The target is small ribosomal subunit protein bS20.

Target sequence: MAMHKSAKTRIRRNARRNVLNTARRSGTRTAIKKVDEAVKAGDYAAAMEALKNAQPEIQRSAGKGLLHKRTASRKISRLSARVKTLKK

Starting minibinder sequence: SSELLNLLIAAGELLIEKSVNKLVELYKNGASLKEVEKAAKKLSHEAADIAEDVADLLIKVPGAEDIADEFVDTFHDKLSNEFEDALDDIKDDQ

The predicted pose of the binder on its target:
Amino acid sequence: MAMHKSAKTRIRRNARRNVLNTARRSGTRTAIKKVDEAVKAGDYAAAMEALKNAQPEIQRSAGKGLLHKRTASRKISRLSARVKTLKK
Amino acid sequence: SSELLNLLIAAGELLIEKSVNKLVELYKNGASLKEVEKAAKKLSHEAADIAEDVADLLIKVPGAEDIADEFVDTFHDKLSNEFEDALDDIKDDQ
Repeated sequence: MAMHKSAKTRIRRNARRNVLNTARRSGTRTAIKKVDEAVKAGDYAAAMEALKNAQPEIQRSAGKGLLHKRTASRKISRLSARVKTLKK
Repeated sequence: SSELLNLLIAAGELLIEKSVNKLVELYKNGASLKEVEKAAKKLSHEAADIAEDVADLLIKVPGAEDIADEFVDTFHDKLSNEFEDALDDIKDDQ
């Protein structure tokens, strides 16, 4: 357990952080969602374009410390593999 | 599935608590704020690596990929919050 602090102060601080973190992650989530949507539609060209746009967003999020580097690498690898399944 | 995720989250919380306790003990033993901040980076990275190893194993199990994603994202949020809270408490104590 961390050092004792007022529960009200901790709750307010955590809520503020959660709002800030959500805003910072929104662009990365949106970019990933666009790849997933293009893959579900079976549209390889759209999926590749969405992936091209998503990869730097995921890498930037990792560089800012919003996303662990290993998590970023795993997300990129999984998205790339899913896009490649469309090229048959 | 939700039972596995709940177990993983609970285990992650124990790991986070143990990691933060090491940081707090370092401070109580006289470490400077600079030393504490350096230790916080090291301890949080070590805990994060354990969670990442778990996620890497989970993605090899068919059907566990979403659990791996949710676990690791939840773990990193909780880890960050708990270390930031501990550092804030230490700075306020100075």

All structures and binding effects described here are computed predictions, not measurements.

## Mutant 1: E52P, D69N, D92E

In the starting binder, Glu52 of helix 2 lies against target His68 and Arg70, hydrogen-bonds to Thr71 and pairs with Arg74. Binder Asp69 and Asp92, in helix 3, form salt bridges to target Arg78 and Lys5, respectively. It would seem that these changes leave predicted affinity lower, so the starting design remains the parent. The mutant cannot be placed reliably on the target. Proline may disrupt helix 2, though its effect is not isolated.

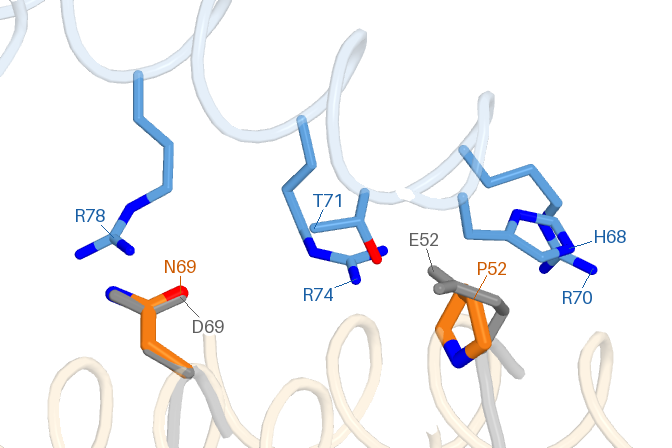
E52P and D69N laid onto the parent's pose near target His68, Arg70, Thr71, Arg74 and Arg78, with old side chains gray, new ones orange and target residues blue. The close-ups each come from a single predicted structure, whose polar contacts are dashed; the discussion ignores those that don't recur across predictions.

## Mutant 2: Y27H, D49N, D85N

Binder Tyr27, in helix 1, touches target Met3; binder Asp49 pairs with target Arg70, and binder Asp85 with target Arg13 and Arg17. With these changes, the binder likely ranks above the parent, and replaces it. His27 has no lasting contact, Asn49 hydrogen-bonds to target Arg70, and Asn85 meets target Arg10 while hydrogen-bonding to Asn14 and Arg17. Neutral amides may suit these sites, but the credit cannot be divided here.

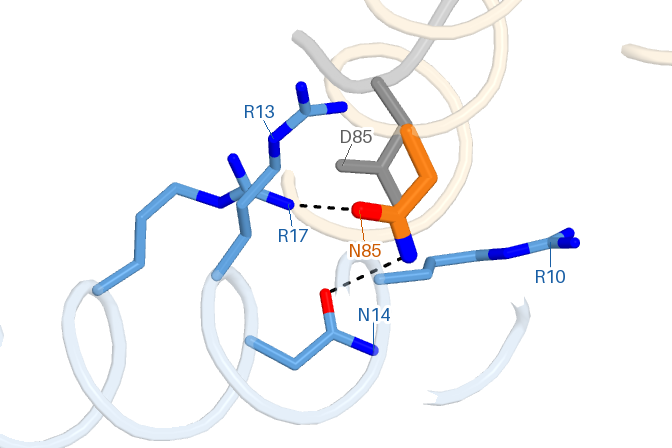
D85N with target Arg10, Arg13, Asn14 and Arg17.

## Mutant 3: H27Y, D88E

Binder His27 has no steady partner, while Asp88 in helix 3 bridges target Arg13 and Arg17. Against the parent, this mutant is predicted to bind tighter, and both changes are kept. Glu88 holds the same partners, Tyr27 makes no steady contact, and binder Asp89 gains a bridge to target Arg13. Glutamate's reach may help, although the restored tyrosine could also contribute.

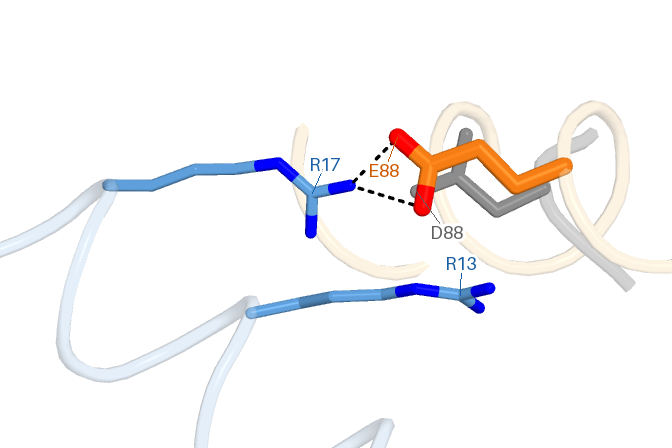
D88E with target Arg13 and Arg17.

## Mutant 4: A48R, D73E

Binder Ala48 in helix 2 grazes target His68, and Asp73 in helix 3 pairs with target Lys75. The changes appear to leave modelled affinity higher, and both carry forward. Arg48 rests against target His68, Glu73 keeps the salt bridge, and binder Asn81 gains a backbone hydrogen bond with target Arg17. Either longer side chain may span the gap better.

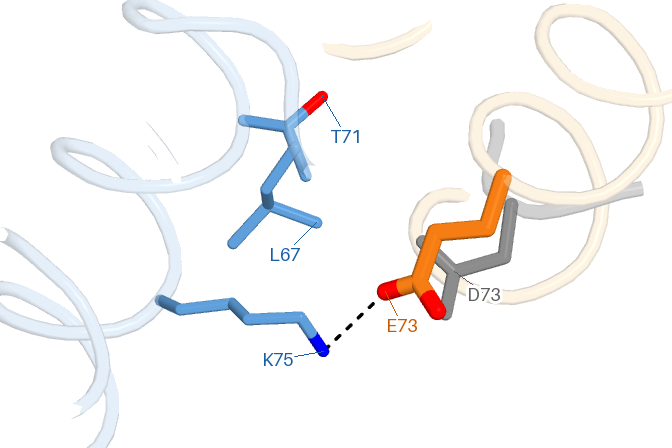
D73E with target Leu67, Thr71 and Lys75.

## Mutant 5: H76Y

Binder His76, in helix 3, sits against target His68. With H76Y, the binder is expected to rank far below the parent, which stays. Tyr76 finds no stable partner, and losses elsewhere include binder Glu52's hydrogen bond to the backbone of target Thr71. The larger ring may fit this site poorly.

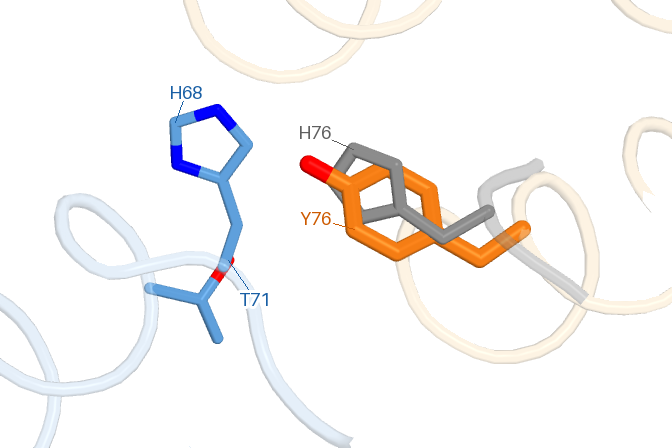
H76Y with target His68 and Thr71.

## Mutant 6: D69A

Binder Asp69 forms a salt bridge with target Arg78. The alanine mutant is predicted to bind far more weakly than the parent and is dropped. No dependable bound arrangement emerges, suggesting that the carboxylate helps anchor helix 3 on this basic patch.

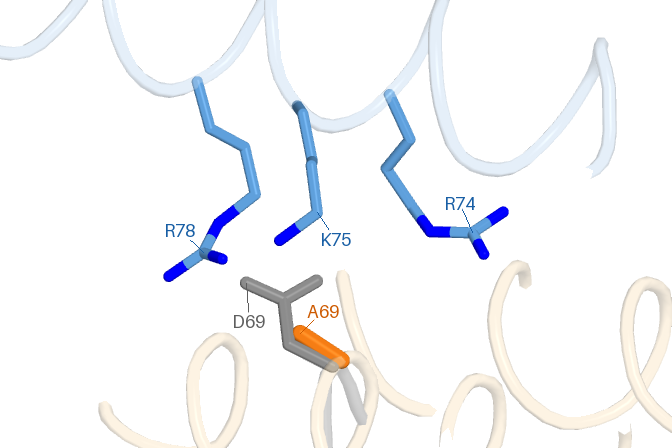
D69A laid onto the parent's pose near target Arg74, Lys75 and Arg78.

## Mutant 7: E17N

Binder Glu17, in helix 1, has no regular contact with the target. It would seem that E17N leaves predicted affinity about where it was, and the parent stands. Asn17 is equally unengaged, probably too distant for its charge state to matter.

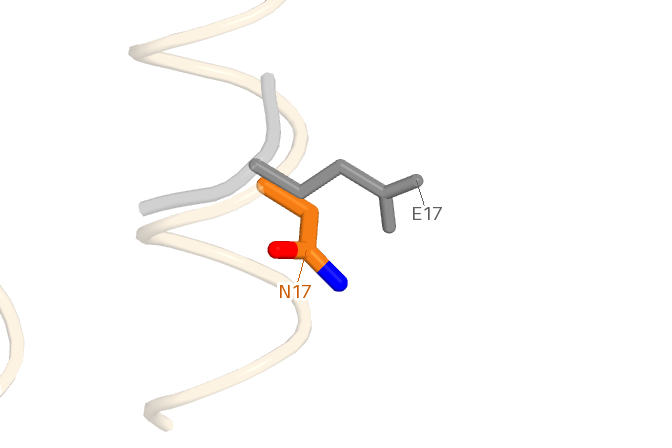
E17N, with no target residue near enough to draw.

## Mutant 8: V24A

Binder Val24, in helix 1, only brushes target Met3. With V24A, the binder likely ranks alongside the parent, which is retained. Both Ala24 and binder Tyr27 lose touch with Met3, while binder Asn85 and Asp89 pick up target Arg10. The methionine contact may be worth little, or the gains may offset its loss.

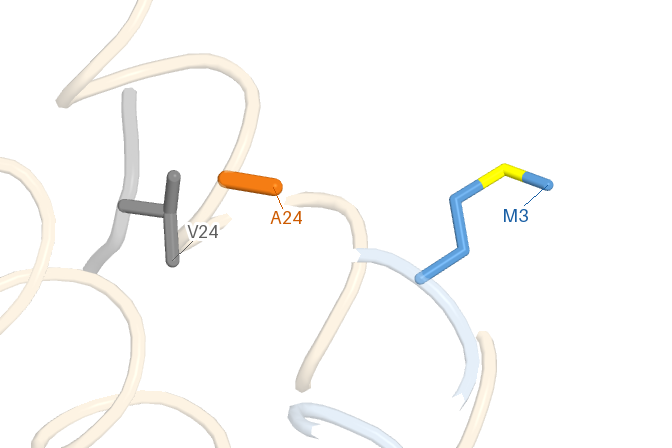
V24A with target Met3.

## Mutant 9: E84D

Binder Glu84, in helix 3, lies along target Arg17 and pairs with its charge. Mutant and parent are predicted to bind about equally, so the parent stays. Asp84 preserves both interactions, suggesting that the acid's length matters little here.

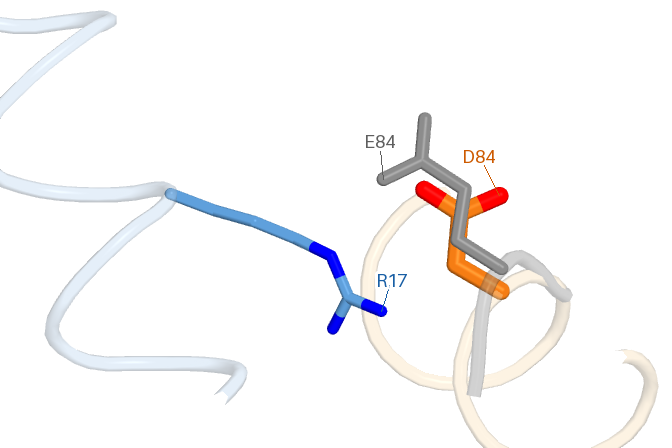
E84D with target Arg17.

## Mutant 10: E84L

The same binder glutamate, paired with target Arg17, now becomes leucine. This appears to leave computed affinity higher, and the mutant becomes the parent. Leu84 still lies along Arg17, without the salt bridge. Elsewhere, binder Asp89 gains a bridge to target Arg10, and binder Asp66 loses its bridge to target Arg78. Leucine plausibly covers the nonpolar stem of Arg17 better than either acid.

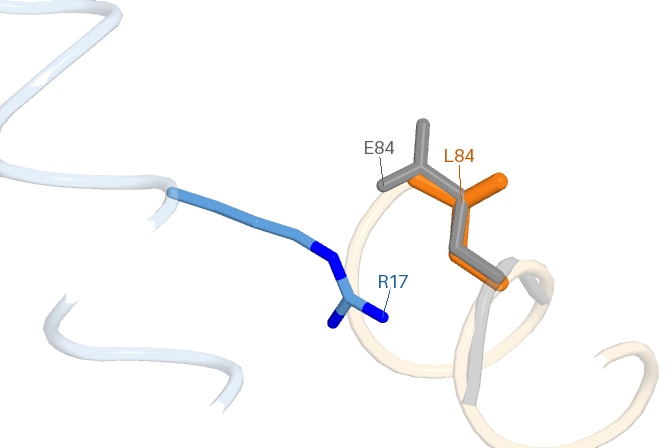
E84L with target Arg17.

## Mutant 11: L87I

Binder Leu87, in helix 3, makes no sustained target contact. With L87I, the binder is expected to rank level with the parent, and the change is not kept. Ile87 also stays out of the interface, which probably explains the tolerance.

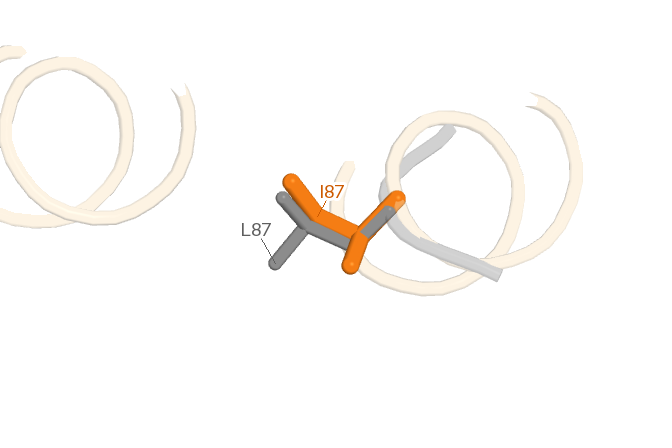
L87I, with no target residue near enough to draw.

## Mutant 12: N85D

Binder Asn85 touches target Arg10 and hydrogen-bonds to Asn14 and Arg17. Compared with the parent, the aspartate mutant is predicted to bind more weakly, so asparagine stays. Asp85 bridges target Arg10, Arg13 and Arg17 but gives up Asn14. Binder Asp89 and Asp92 lose their bridges to target Arg13, and binder Asn81 its hydrogen bond to target Asn18. Another acid may simply compete for arginines that already have partners.

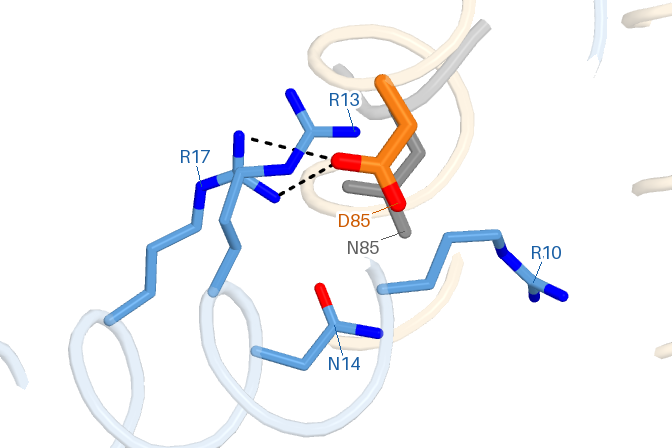
N85D with target Arg10, Arg13, Asn14 and Arg17.

## Mutant 13: E73D, D92E

Binder Glu73 contacts target Leu67 and Thr71 and pairs with Lys75; binder Asp92 bridges target Lys5 and Arg13. The changes seem to leave predicted affinity about level, and neither is adopted. Both new acids keep their salt bridges, though Asp73 no longer reaches Leu67 or Thr71. Charge may matter more than length, unless opposing effects cancel.

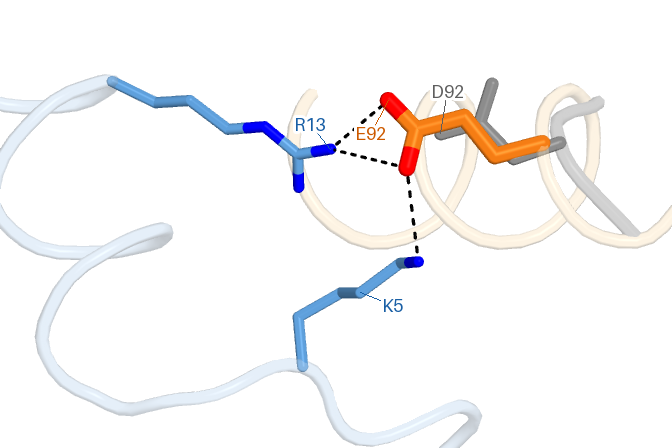
D92E with target Lys5 and Arg13.

## Mutant 14: H76Y, D92E

Binder His76 rests on target His68, and binder Asp92 pairs with target Lys5 and Arg13. With both changed, the binder likely ranks far below the parent and is set aside. Tyr76 keeps the His68 contact, Glu92 bridges only Lys5, and binder Glu52 loses its bond to the target Thr71 backbone. Tyrosine is the probable cause, given its effect alone.

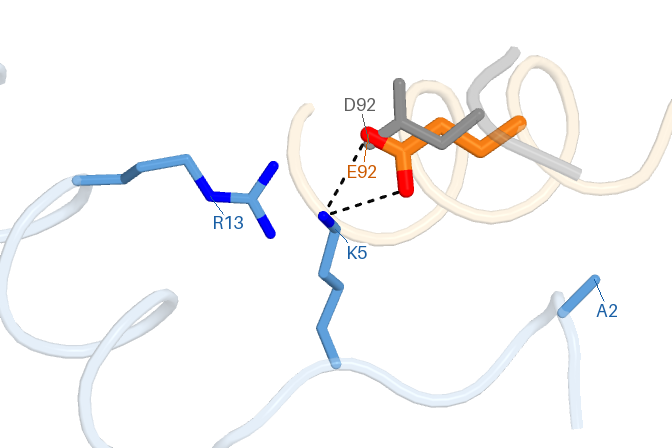
D92E with target Ala2, Lys5 and Arg13.

## Mutant 15: D56K, I90L

Binder Asp56, in helix 2, bridges target Arg70 and Arg74, while Ile90 in helix 3 just reaches target Met3. The mutant is predicted to bind far more weakly than the parent and is discarded. Its position on the target is uncertain. Lysine facing these arginines would plausibly be repelled, although I90L is not tested separately.

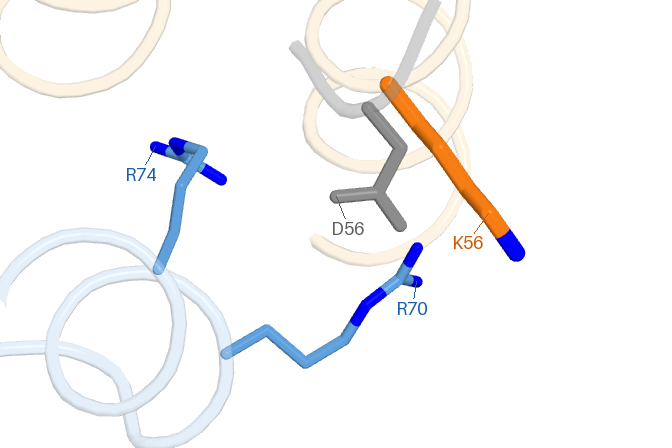
D56K laid onto the parent's pose near target Arg70 and Arg74.

## Mutant 16: S80Q

Binder Ser80, in helix 3, has no consistent target partner. It would seem that S80Q leaves modelled affinity about where it was, and serine stays. Gln80 reaches far enough to hydrogen-bond to target Asn21, but the bond may only repay the cost of ordering and desolvating a flexible side chain.

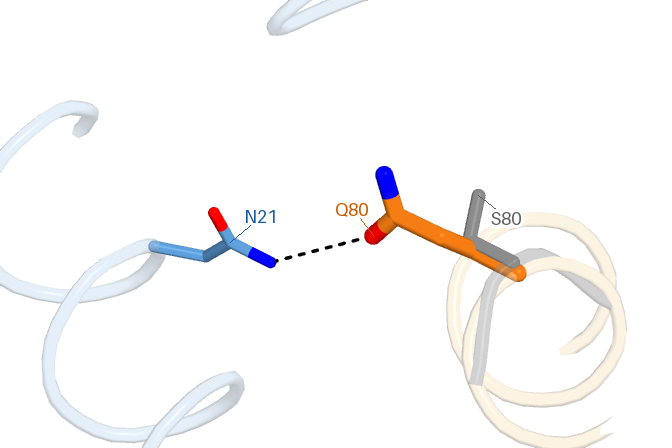
S80Q with target Asn21.

## Mutant 17: E73D, H76Y, D92E

In the parent, Glu73 meets target Leu67, Thr71 and Lys75, His76 meets target His68, and Asp92 meets target Lys5 and Arg13. With these changes, the binder is expected to rank far below the parent, which stands. The acids retain their bridges and Tyr76 still touches His68, so the contacts do not explain the drop. Mutant 13 differs only in keeping histidine, which points to H76Y.

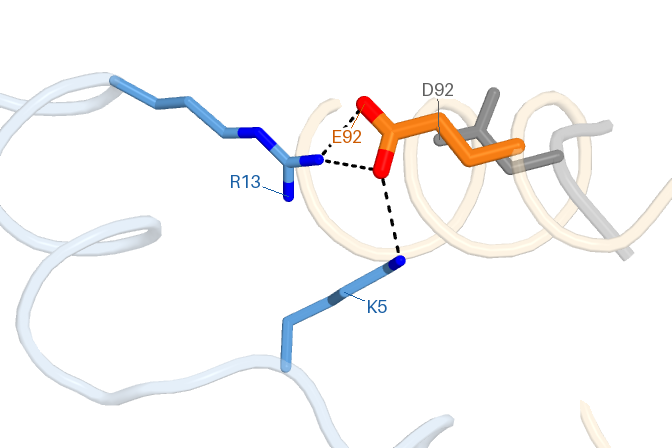
D92E with target Lys5 and Arg13.

## Mutant 18: I9L, E17N

Binder Ile9 and Glu17, both in helix 1, lack steady target contacts. This mutant is predicted to bind about as well as the parent and is not carried forward. Neither new residue engages the target, and binder Asp89 loses its bridge to target Arg10 at no evident cost.

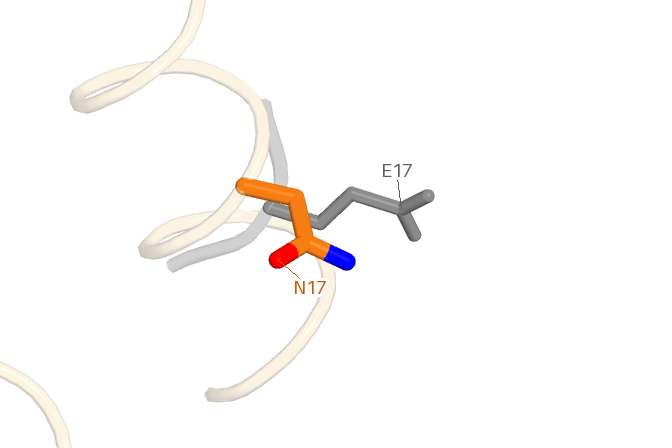
E17N, with no target residue near enough to draw.

## Mutant 19: V72A, E73D, H76Y

Binder Val72 skims target Thr71 and Arg74; binder Glu73 contacts target Leu67, Thr71 and Lys75, and binder His76 touches target His68. The changes appear to leave predicted affinity far lower, and the parent stays. Ala72 remains marginal, Asp73 keeps only Lys75, and Tyr76 shifts onto target Leu67, hydrogen-bonding to the backbone of target Gly65. The tyrosine is again the likeliest cause, despite its new partners.

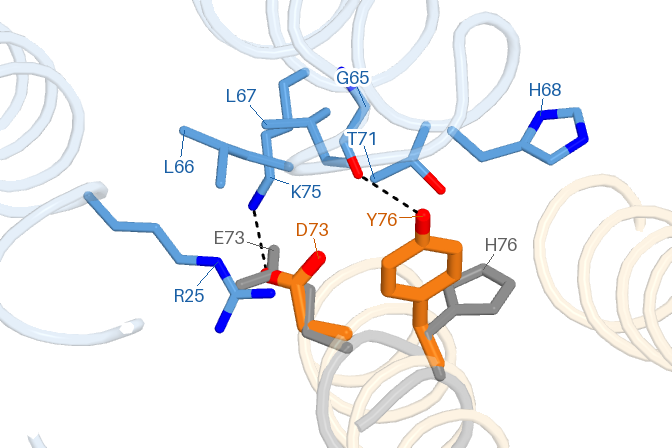
H76Y and E73D with target Arg25, Gly65, Leu66, Leu67, His68, Thr71 and Lys75.

## The best design and what the target wants

Mutant 10 is the best design overall. It carries A48R, D49N, D73E, E84L, D85N and D88E, has a confidently modelled interface, and is predicted to bind far better than the starting design.

Final sequence: SSELLNLLIAAGELLIEKSVNKLVELYKNGASLKEVEKAAKKLSHEARNIAEDVADLLIKVPGAEDIADEFVETFHDKLSNEFLNALEDIKDDQ

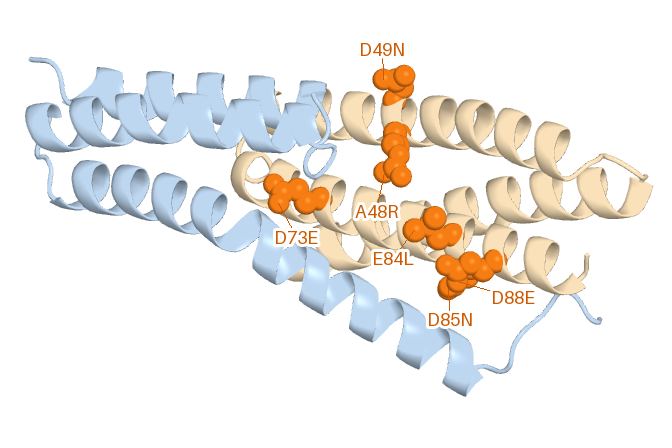
The final complex, with the target pale blue, the binder pale orange and side chains that differ from the start as orange spheres.

The predictions favor an acidic face on binder helices 2 and 3. Binder Glu52, Asp53 and Asp56 hold target Arg70 and Arg74, and binder Asp77 pairs with target Arg25. Binder Asp69 and Glu73 meet target Lys75 in the final model, with Asp69 pairing with target Arg78 earlier. Further along, binder Glu88, Asp89 and Asp92 engage target Lys5, Arg10, Arg13 and Arg17.

Within that face, the predictions prefer some residues that are not acids: histidine at binder position 76 against target His68, hydrophobic leucine at 84 along target Arg17, and a neutral amide at 85 that hydrogen-bonds to target Asn14 and Arg17.

They argue against tyrosine at binder position 76, alanine at 69 and a return to aspartate at 85. Proline at 52 and lysine at 56 also look unfavorable, though each appears only alongside other changes. The substitutions tried at binder positions 9, 17, 24, 80 and 87 make little predicted difference.